# Minibinder mutations against a Capnocytophaga ABC transporter ATPase

The target is an ABC transporter ATPase from Capnocytophaga, possibly a single domain of it.

Target sequence: MLIDFNTLPDTAKVWIYPANRLLNAEELSQITADLTAFLDSWVSHTQRVRCAFQIPYDRFIVIAADDNQHIGGCSLDELAHFIQELEKKHNLLLLDKMNVSFRHEGEICYIPLVDFKKLAQQKKVDNHTIVFNNLVTNLYEYQHDWEVPMQDSWHNRFLR

Starting binder: GLKEQFRRFVEQHRDAVQALAPRRREDVERMMRELDVYLDLDPTDDAVEDAKLIFLLYLRALRQ

Computed backbone of the complex, before any changes:
Amino acid sequence: MLIDFNTLPDTAKVWIYPANRLLNAEELSQITADLTAFLDSWVSHTQRVRCAFQIPYDRFIVIAADDNQHIGGCSLDELAHFIQELEKKHNLLLLDKMNVSFRHEGEICYIPLVDFKKLAQQKKVDNHTIVFNNLVTNLYEYQHDWEVPMQDSWHNRFLR
Amino acid sequence: GLKEQFRRFVEQHRDAVQALAPRRREDVERMMRELDVYLDLDPTDDAVEDAKLIFLLYLRALRQ
């Protein structure tokens, strides 16, 4: 059951699916329609899940869901399958875990972790570089710890 | 070597991985292959610690 994103509690579960590229207007329209259809009918334990989504910067699919009923494993598998189908439909990466999303020279970049580590070694990124911690797990963390300076993220380990 | 150190670390978390739904376990296997490639590209103790941290963060995200 889709609800207003701003009505979800801070304890709501959050999943962030970073795209490897900007989504164009046609893709955004189709993805919005597909997200709406899936999330409005998404159920766990025979009850609709209270959830919402955002697509910040036309680049991240953010899904939040109230966790007061503990979302079941089958429902989580349905979400994973839905995201895999979006990847296939649009020729996208959304589930890749070994890439870093960060701001550089006025753009949001998406590069392999090994290359990001090289940038840090070369001093091309620093403590103030804005990174996206796409592994936050709840709405509080999304609001406070998602888009942060590198010094405030696990990425700071590459600045040694 | 380094990959064996990492695999031993992951084995310590076998119960948490097996508690995941089947598609979530497939996602762990994909991530393990990606971390193996990462360790091939940077065969250092620091990279093993990177892989351990990333595995834990990812496992935490999958378990919700």
């Amino acid at each position: 059951m889709l609800i207003d994103f701003n009505t979800l509690p801070d304890t709501a579960k959050v999943w962030i699916y970073p795209a490897n590229r900007l989504l164009n207007a046609e893709e955004l329209s189709q993805i919005t329609a597909d997200l709406t259809a899936f999330l409005d009918s998404w159920v766990s334990h025979t009850q609709r899940v209270r959830c919402a989504f955002q697509i910040p910067y036309d680049r991240f699919i953010v899904i939040a869901a109230d966790d007061n009923q503990h979302i079941g494993g089958c429902s989580l598998d349905e979400l994973a399958h839905f995201i895999q189908e979006l990847e296939k439909k649009h020729n996208l990466l959304l589930l890749d875990k070994m890439n870093v999303s960060f701001r550089h020279e006025g753009e949001i970049c998406y590069i392999p972790l090994v290359d990001f580590k090289k940038l840090a070694q070369q001093k091309k990124v620093d403590n103030h570089t804005i990174v996206f911690n796409n592994l936050v797990t709840n709405l509080y963390e999304y609001q406070h710890d998602w888009e942060v300076p590198m010094q405030d993220s696990w990425h700071n380990r590459f600045l040694r | 070597g380094l990959k064996e150190q990492f695999r031993r670390f992951v084995e310590q978390h076998r119960d948490a991985v097996q508690a995941l739904a089947p598609r979530r376990r497939e996602d762990v296997e994909r991530m393990m292959r990606e971390l193996d490639v990462y360790l091939d590209l940077d065969p250092t103790d620091d990279a093993v610690e990177d892989a351990k941290l990333i595995f834990l963060l990812y496992l935490r995200a999958l378990r919700q």

Every structure and binding outcome here comes from computation rather than experiment.

## Trial 1

Binder R30, in helix 2, grazes target Q84 and L95. Binder R60, in helix 3, hydrogen-bonds to target T137 and salt-bridges E141. What do R30->K and R60->A do together?

They are predicted to diminish binding, so the starting design remains the baseline. Neither new residue holds a steady contact. Losing R60's polar bonds may matter, but the mutations' effects cannot be separated.

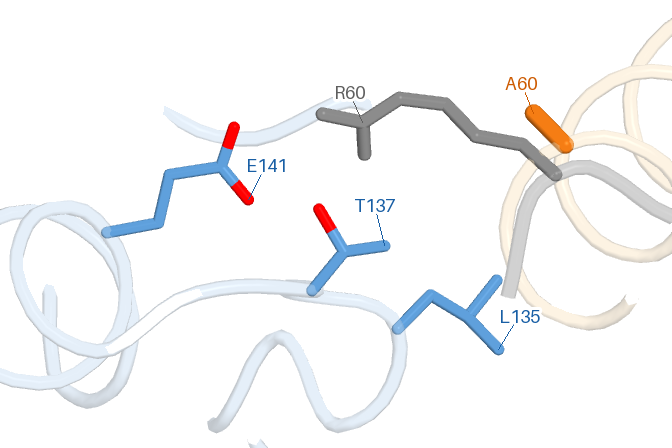
R60->A, with the old side chain gray, the new one orange, and target L135, T137 and E141 blue. In every panel, a dashed line is a polar contact in that particular model; some don't hold up in repeat predictions, and the text doesn't count them.

## Trial 2

Binder M31, in helix 2, has no lasting target contact. How does M31->F fare?

Predicted affinity is far higher, and this becomes the baseline. F31 rests against target K97 and M98, suggesting that the rigid ring covers nonpolar surface that flexible methionine misses.

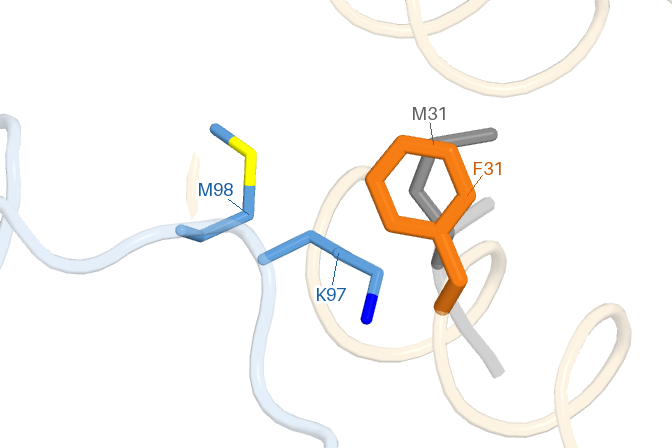
M31->F beside target K97 and M98.

## Trial 3

Binder R30 now salt-bridges target E87 and leans on L95. What does R30->K do alone?

It underperforms in silico. Lysine keeps the charge but finds no steady partner, so arginine's reach and broad guanidinium group probably matter.

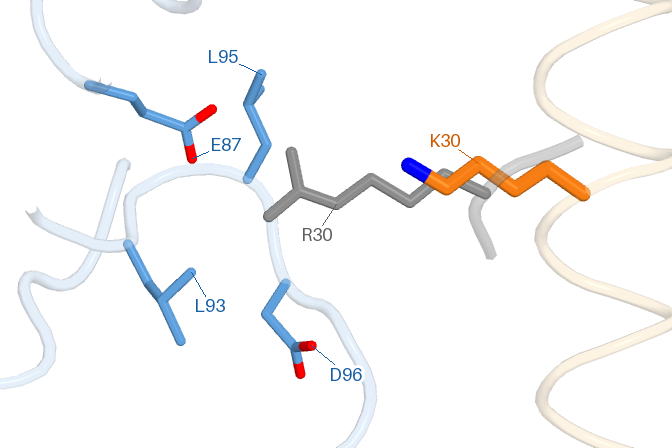
R30->K near target E87, L95 and D96.

## Trial 4

Binder F31 lies against target K97 and M98. What follows from F31->Q?

The mutation is expected to hurt binding greatly. Q31 touches target K97 but misses M98. Since methionine also trails phenylalanine here, aromatic bulk appears more useful than a flexible chain, polar or not.

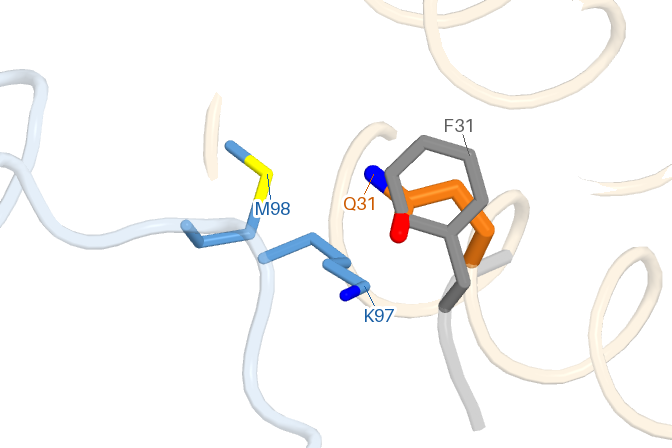
F31->Q beside target K97 and M98.

## Trial 5

Binder D50, in helix 3, salt-bridges target K117 and R157 and touches F158. How does D50->W compare?

Predicted affinity is far lower. The binder cannot be placed reliably, so its new contacts are unknown. A bulky, uncharged ring plausibly fits poorly among these positive residues.

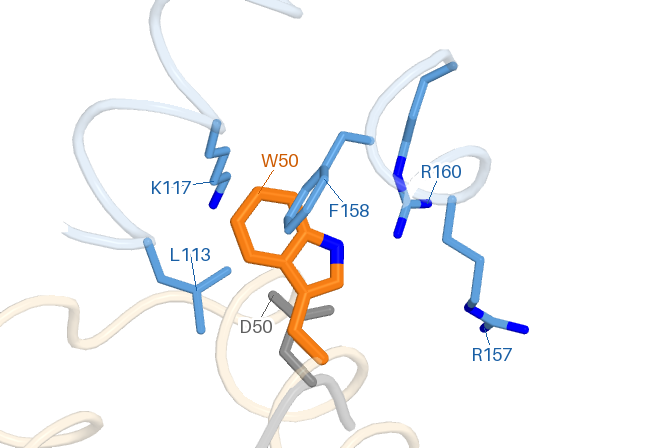
D50->W with target K117, R157 and F158.

## Trial 6

Binder R23, in helix 2, contacts target D77, H81 and Q84, hydrogen-bonding to H81 and, through its own backbone, to the others. What does R23->N change?

It is predicted to boost binding and joins the baseline. N23 keeps the backbone bonds, nestles against target A80, and hydrogen-bonds to D77 instead of H81. A short amide may fit this target helix more neatly.

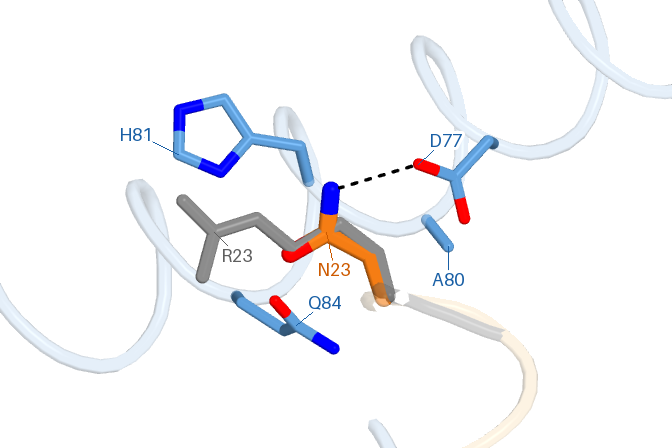
R23->N against target D77, A80, H81 and Q84.

## Trial 7

Binder A61, in helix 3, only brushes target T137. What is the effect of A61->Q?

Predicted affinity is about the same, and A61 stays. Q61 hydrogen-bonds to the backbone of target N134 and V136 and touches L135 and T137. The cost of displacing water may offset these gains.

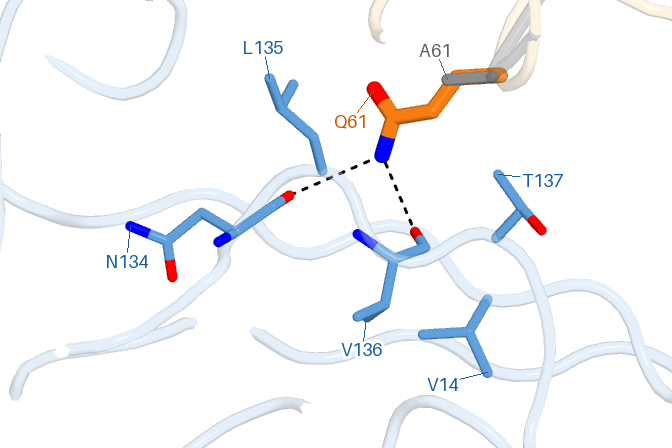
A61->Q near target N134, L135, V136 and T137.

## Trial 8

Binder Y38, in helix 2, sits against target M98, L113, V114 and K117, hydrogen-bonding to K117. How does Y38->F fare?

It underperforms in silico by a wide margin. The ring keeps the same neighbors, but the hydrogen bond disappears with the hydroxyl. That bond is probably important, although contacts elsewhere also change.

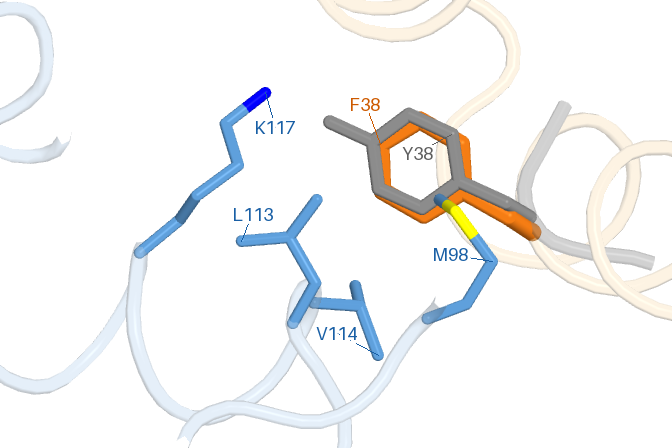
Y38->F among target M98, L113, V114 and K117.

## Trial 9

Binder A21, in a loop, touches target D77, while binder L35, in helix 2, touches target M98. What comes of A21->G with L35->V?

The pair outperforms the baseline in silico and is carried forward. Both smaller residues only skim their partners, while binder R24 gains a salt bridge to target D77 and a hydrogen bond to the G73 backbone. Less bulk may let helix 2 settle differently, though neither mutation can be credited alone.

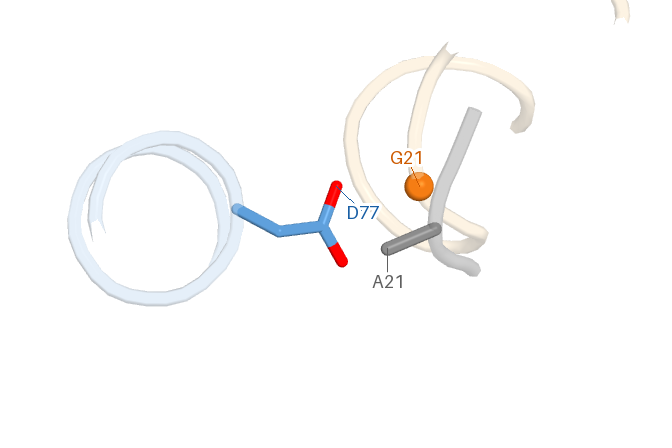
A21->G beside target D77.

## Trial 10

Binder D50 still pairs with target K117 and R157 and contacts F158. What does D50->E do?

Predicted binding is essentially unchanged, so D50 remains. E50 loses target R157 but keeps F158 and the K117 salt bridge, suggesting that either acid can serve.

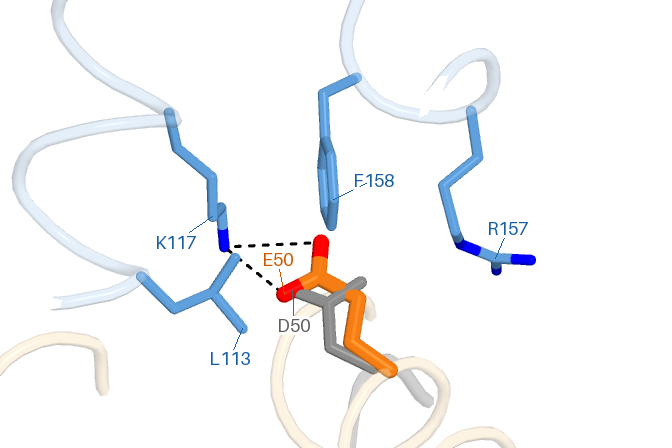
D50->E with target K117, R157 and F158.

## Trial 11

Binder L53, in helix 3, rests on target W154 and R157. How does L53->D compare?

The designs are about level in silico, and leucine stays. D53 salt-bridges target R157, which may compensate for the lost nonpolar contact.

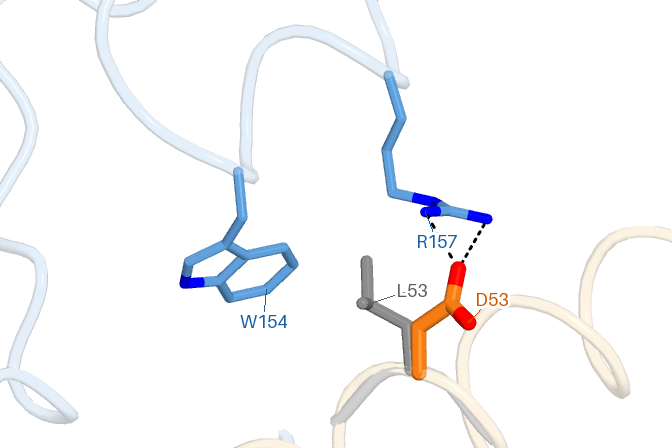
L53->D near target W154 and R157.

## Trial 12

With binder L53 still against target W154 and R157, what about L53->E?

Predicted affinity hardly moves, and the baseline stands. E53 only grazes target R157. With neither the packing nor a salt bridge needed, this position probably contributes little.

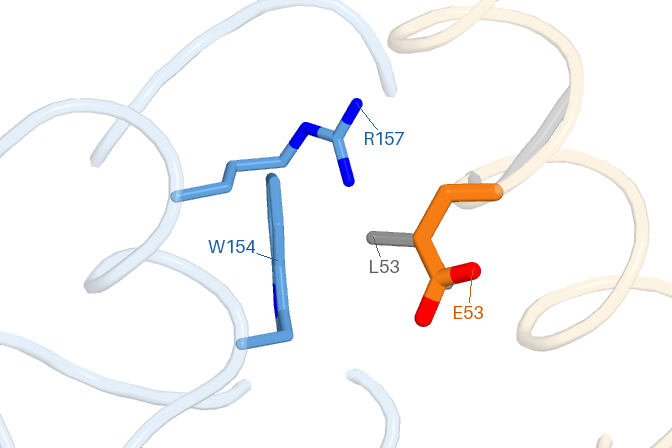
L53->E near target W154 and R157.

## Trial 13

Binder D42, in a loop, salt-bridges target K117, as does binder D50, which also engages target R157 and F158. What do D42->N and D50->A do together?

They are predicted to diminish binding sharply. N42 has no stable contact, A50 touches target L113, and the binder shifts, losing its N23 bonds to target D77. The acids likely anchor this side of the interface, though their individual shares are unresolved.

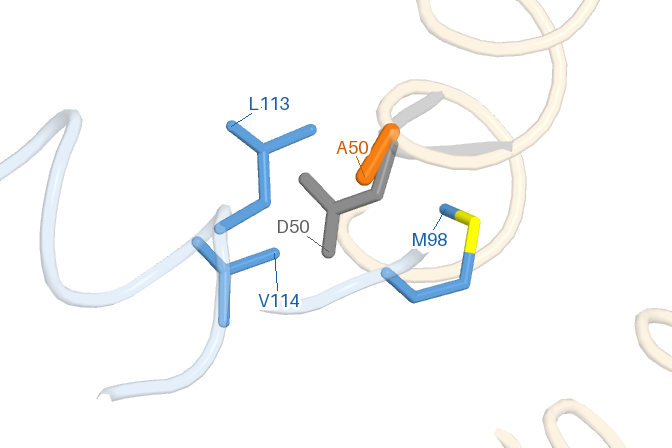
D50->A near target M98, L113 and V114, with the old binder overlaid on the new pose.

## Trial 14

Binder G21 skims target D77, and binder L57, in helix 3, lies against target L135 and W154. How does G21->R with L57->Y fare?

The combination is expected to hurt binding. R21 salt-bridges target D77 and touches G73 and C74, but binder N23 loses hydrogen bonds to D77. Y57 keeps only target L135. Competition for D77 or the lost W154 contact could be responsible.

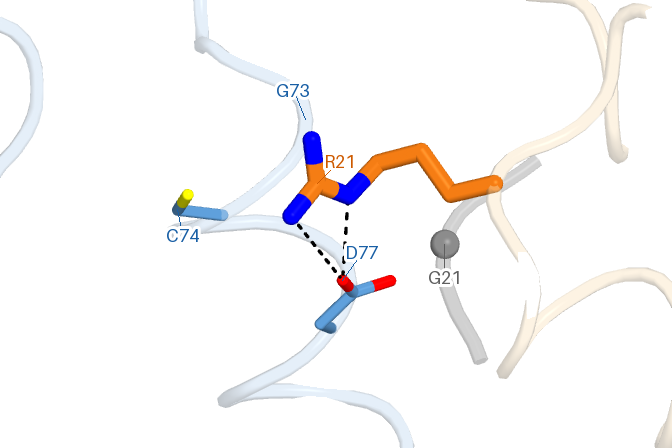
G21->R beside target G73, C74 and D77.

## Trial 15

Binder L57 contacts target L135 and W154. What follows from L57->R?

The mutation is roughly neutral in silico and is not kept. R57 touches the same residues, its long carbon stem presumably standing in for leucine.

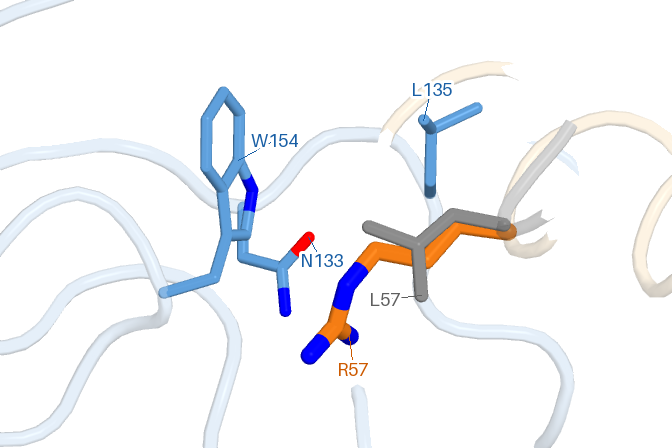
L57->R against target L135 and W154.

## Trial 16

Binder E34, in helix 2, touches target M98 and the like-charged D96, and hydrogen-bonds to the backbone of K97 and M98. What does E34->D do?

Predicted affinity is similar, and E34 stays. D34 remains near target D96 without the backbone bonds, and binder R30 loses its salt bridge to D96. The contacts do not explain why these losses are tolerated.

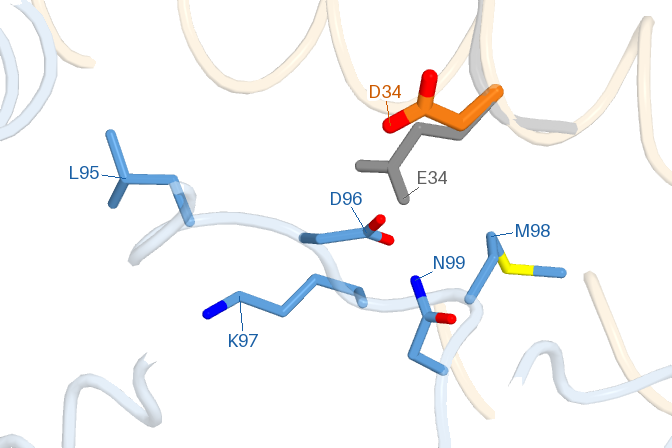
E34->D near target D96, K97 and M98.

## The resulting design

The best design carries A21->G, R23->N, M31->F and L35->V, and its predicted affinity is far higher than the starting binder's.

Final sequence: GLKEQFRRFVEQHRDAVQALGPNRREDVERFMREVDVYLDLDPTDDAVEDAKLIFLLYLRALRQ

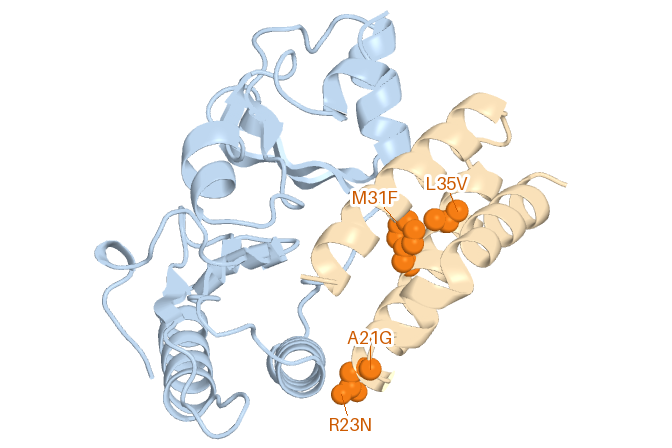
The final complex, with the target pale blue, the binder pale orange and the changed side chains as orange spheres.

## What this target wants

In binder helix 2, the predictions favor phenylalanine at 31 against target K97 and M98, and tyrosine at 38 with its hydroxyl reaching target K117. They also prefer asparagine at 23 beside target D77 and arginine at 30 facing target E87. Small residues at binder positions 21 and 35 are favored as a pair.

Around target K117 and R157, the predictions favor acids at binder positions 42 and 50, with either aspartate or glutamate at 50. Binder positions 34, 53, 57 and 61 tolerate the single mutations tried.

The predictions argue against glutamine at 31, removing the hydroxyl at 38, lysine at 30, tryptophan at 50, neutralizing 42 and 50 together, and combining arginine at 21 with tyrosine at 57.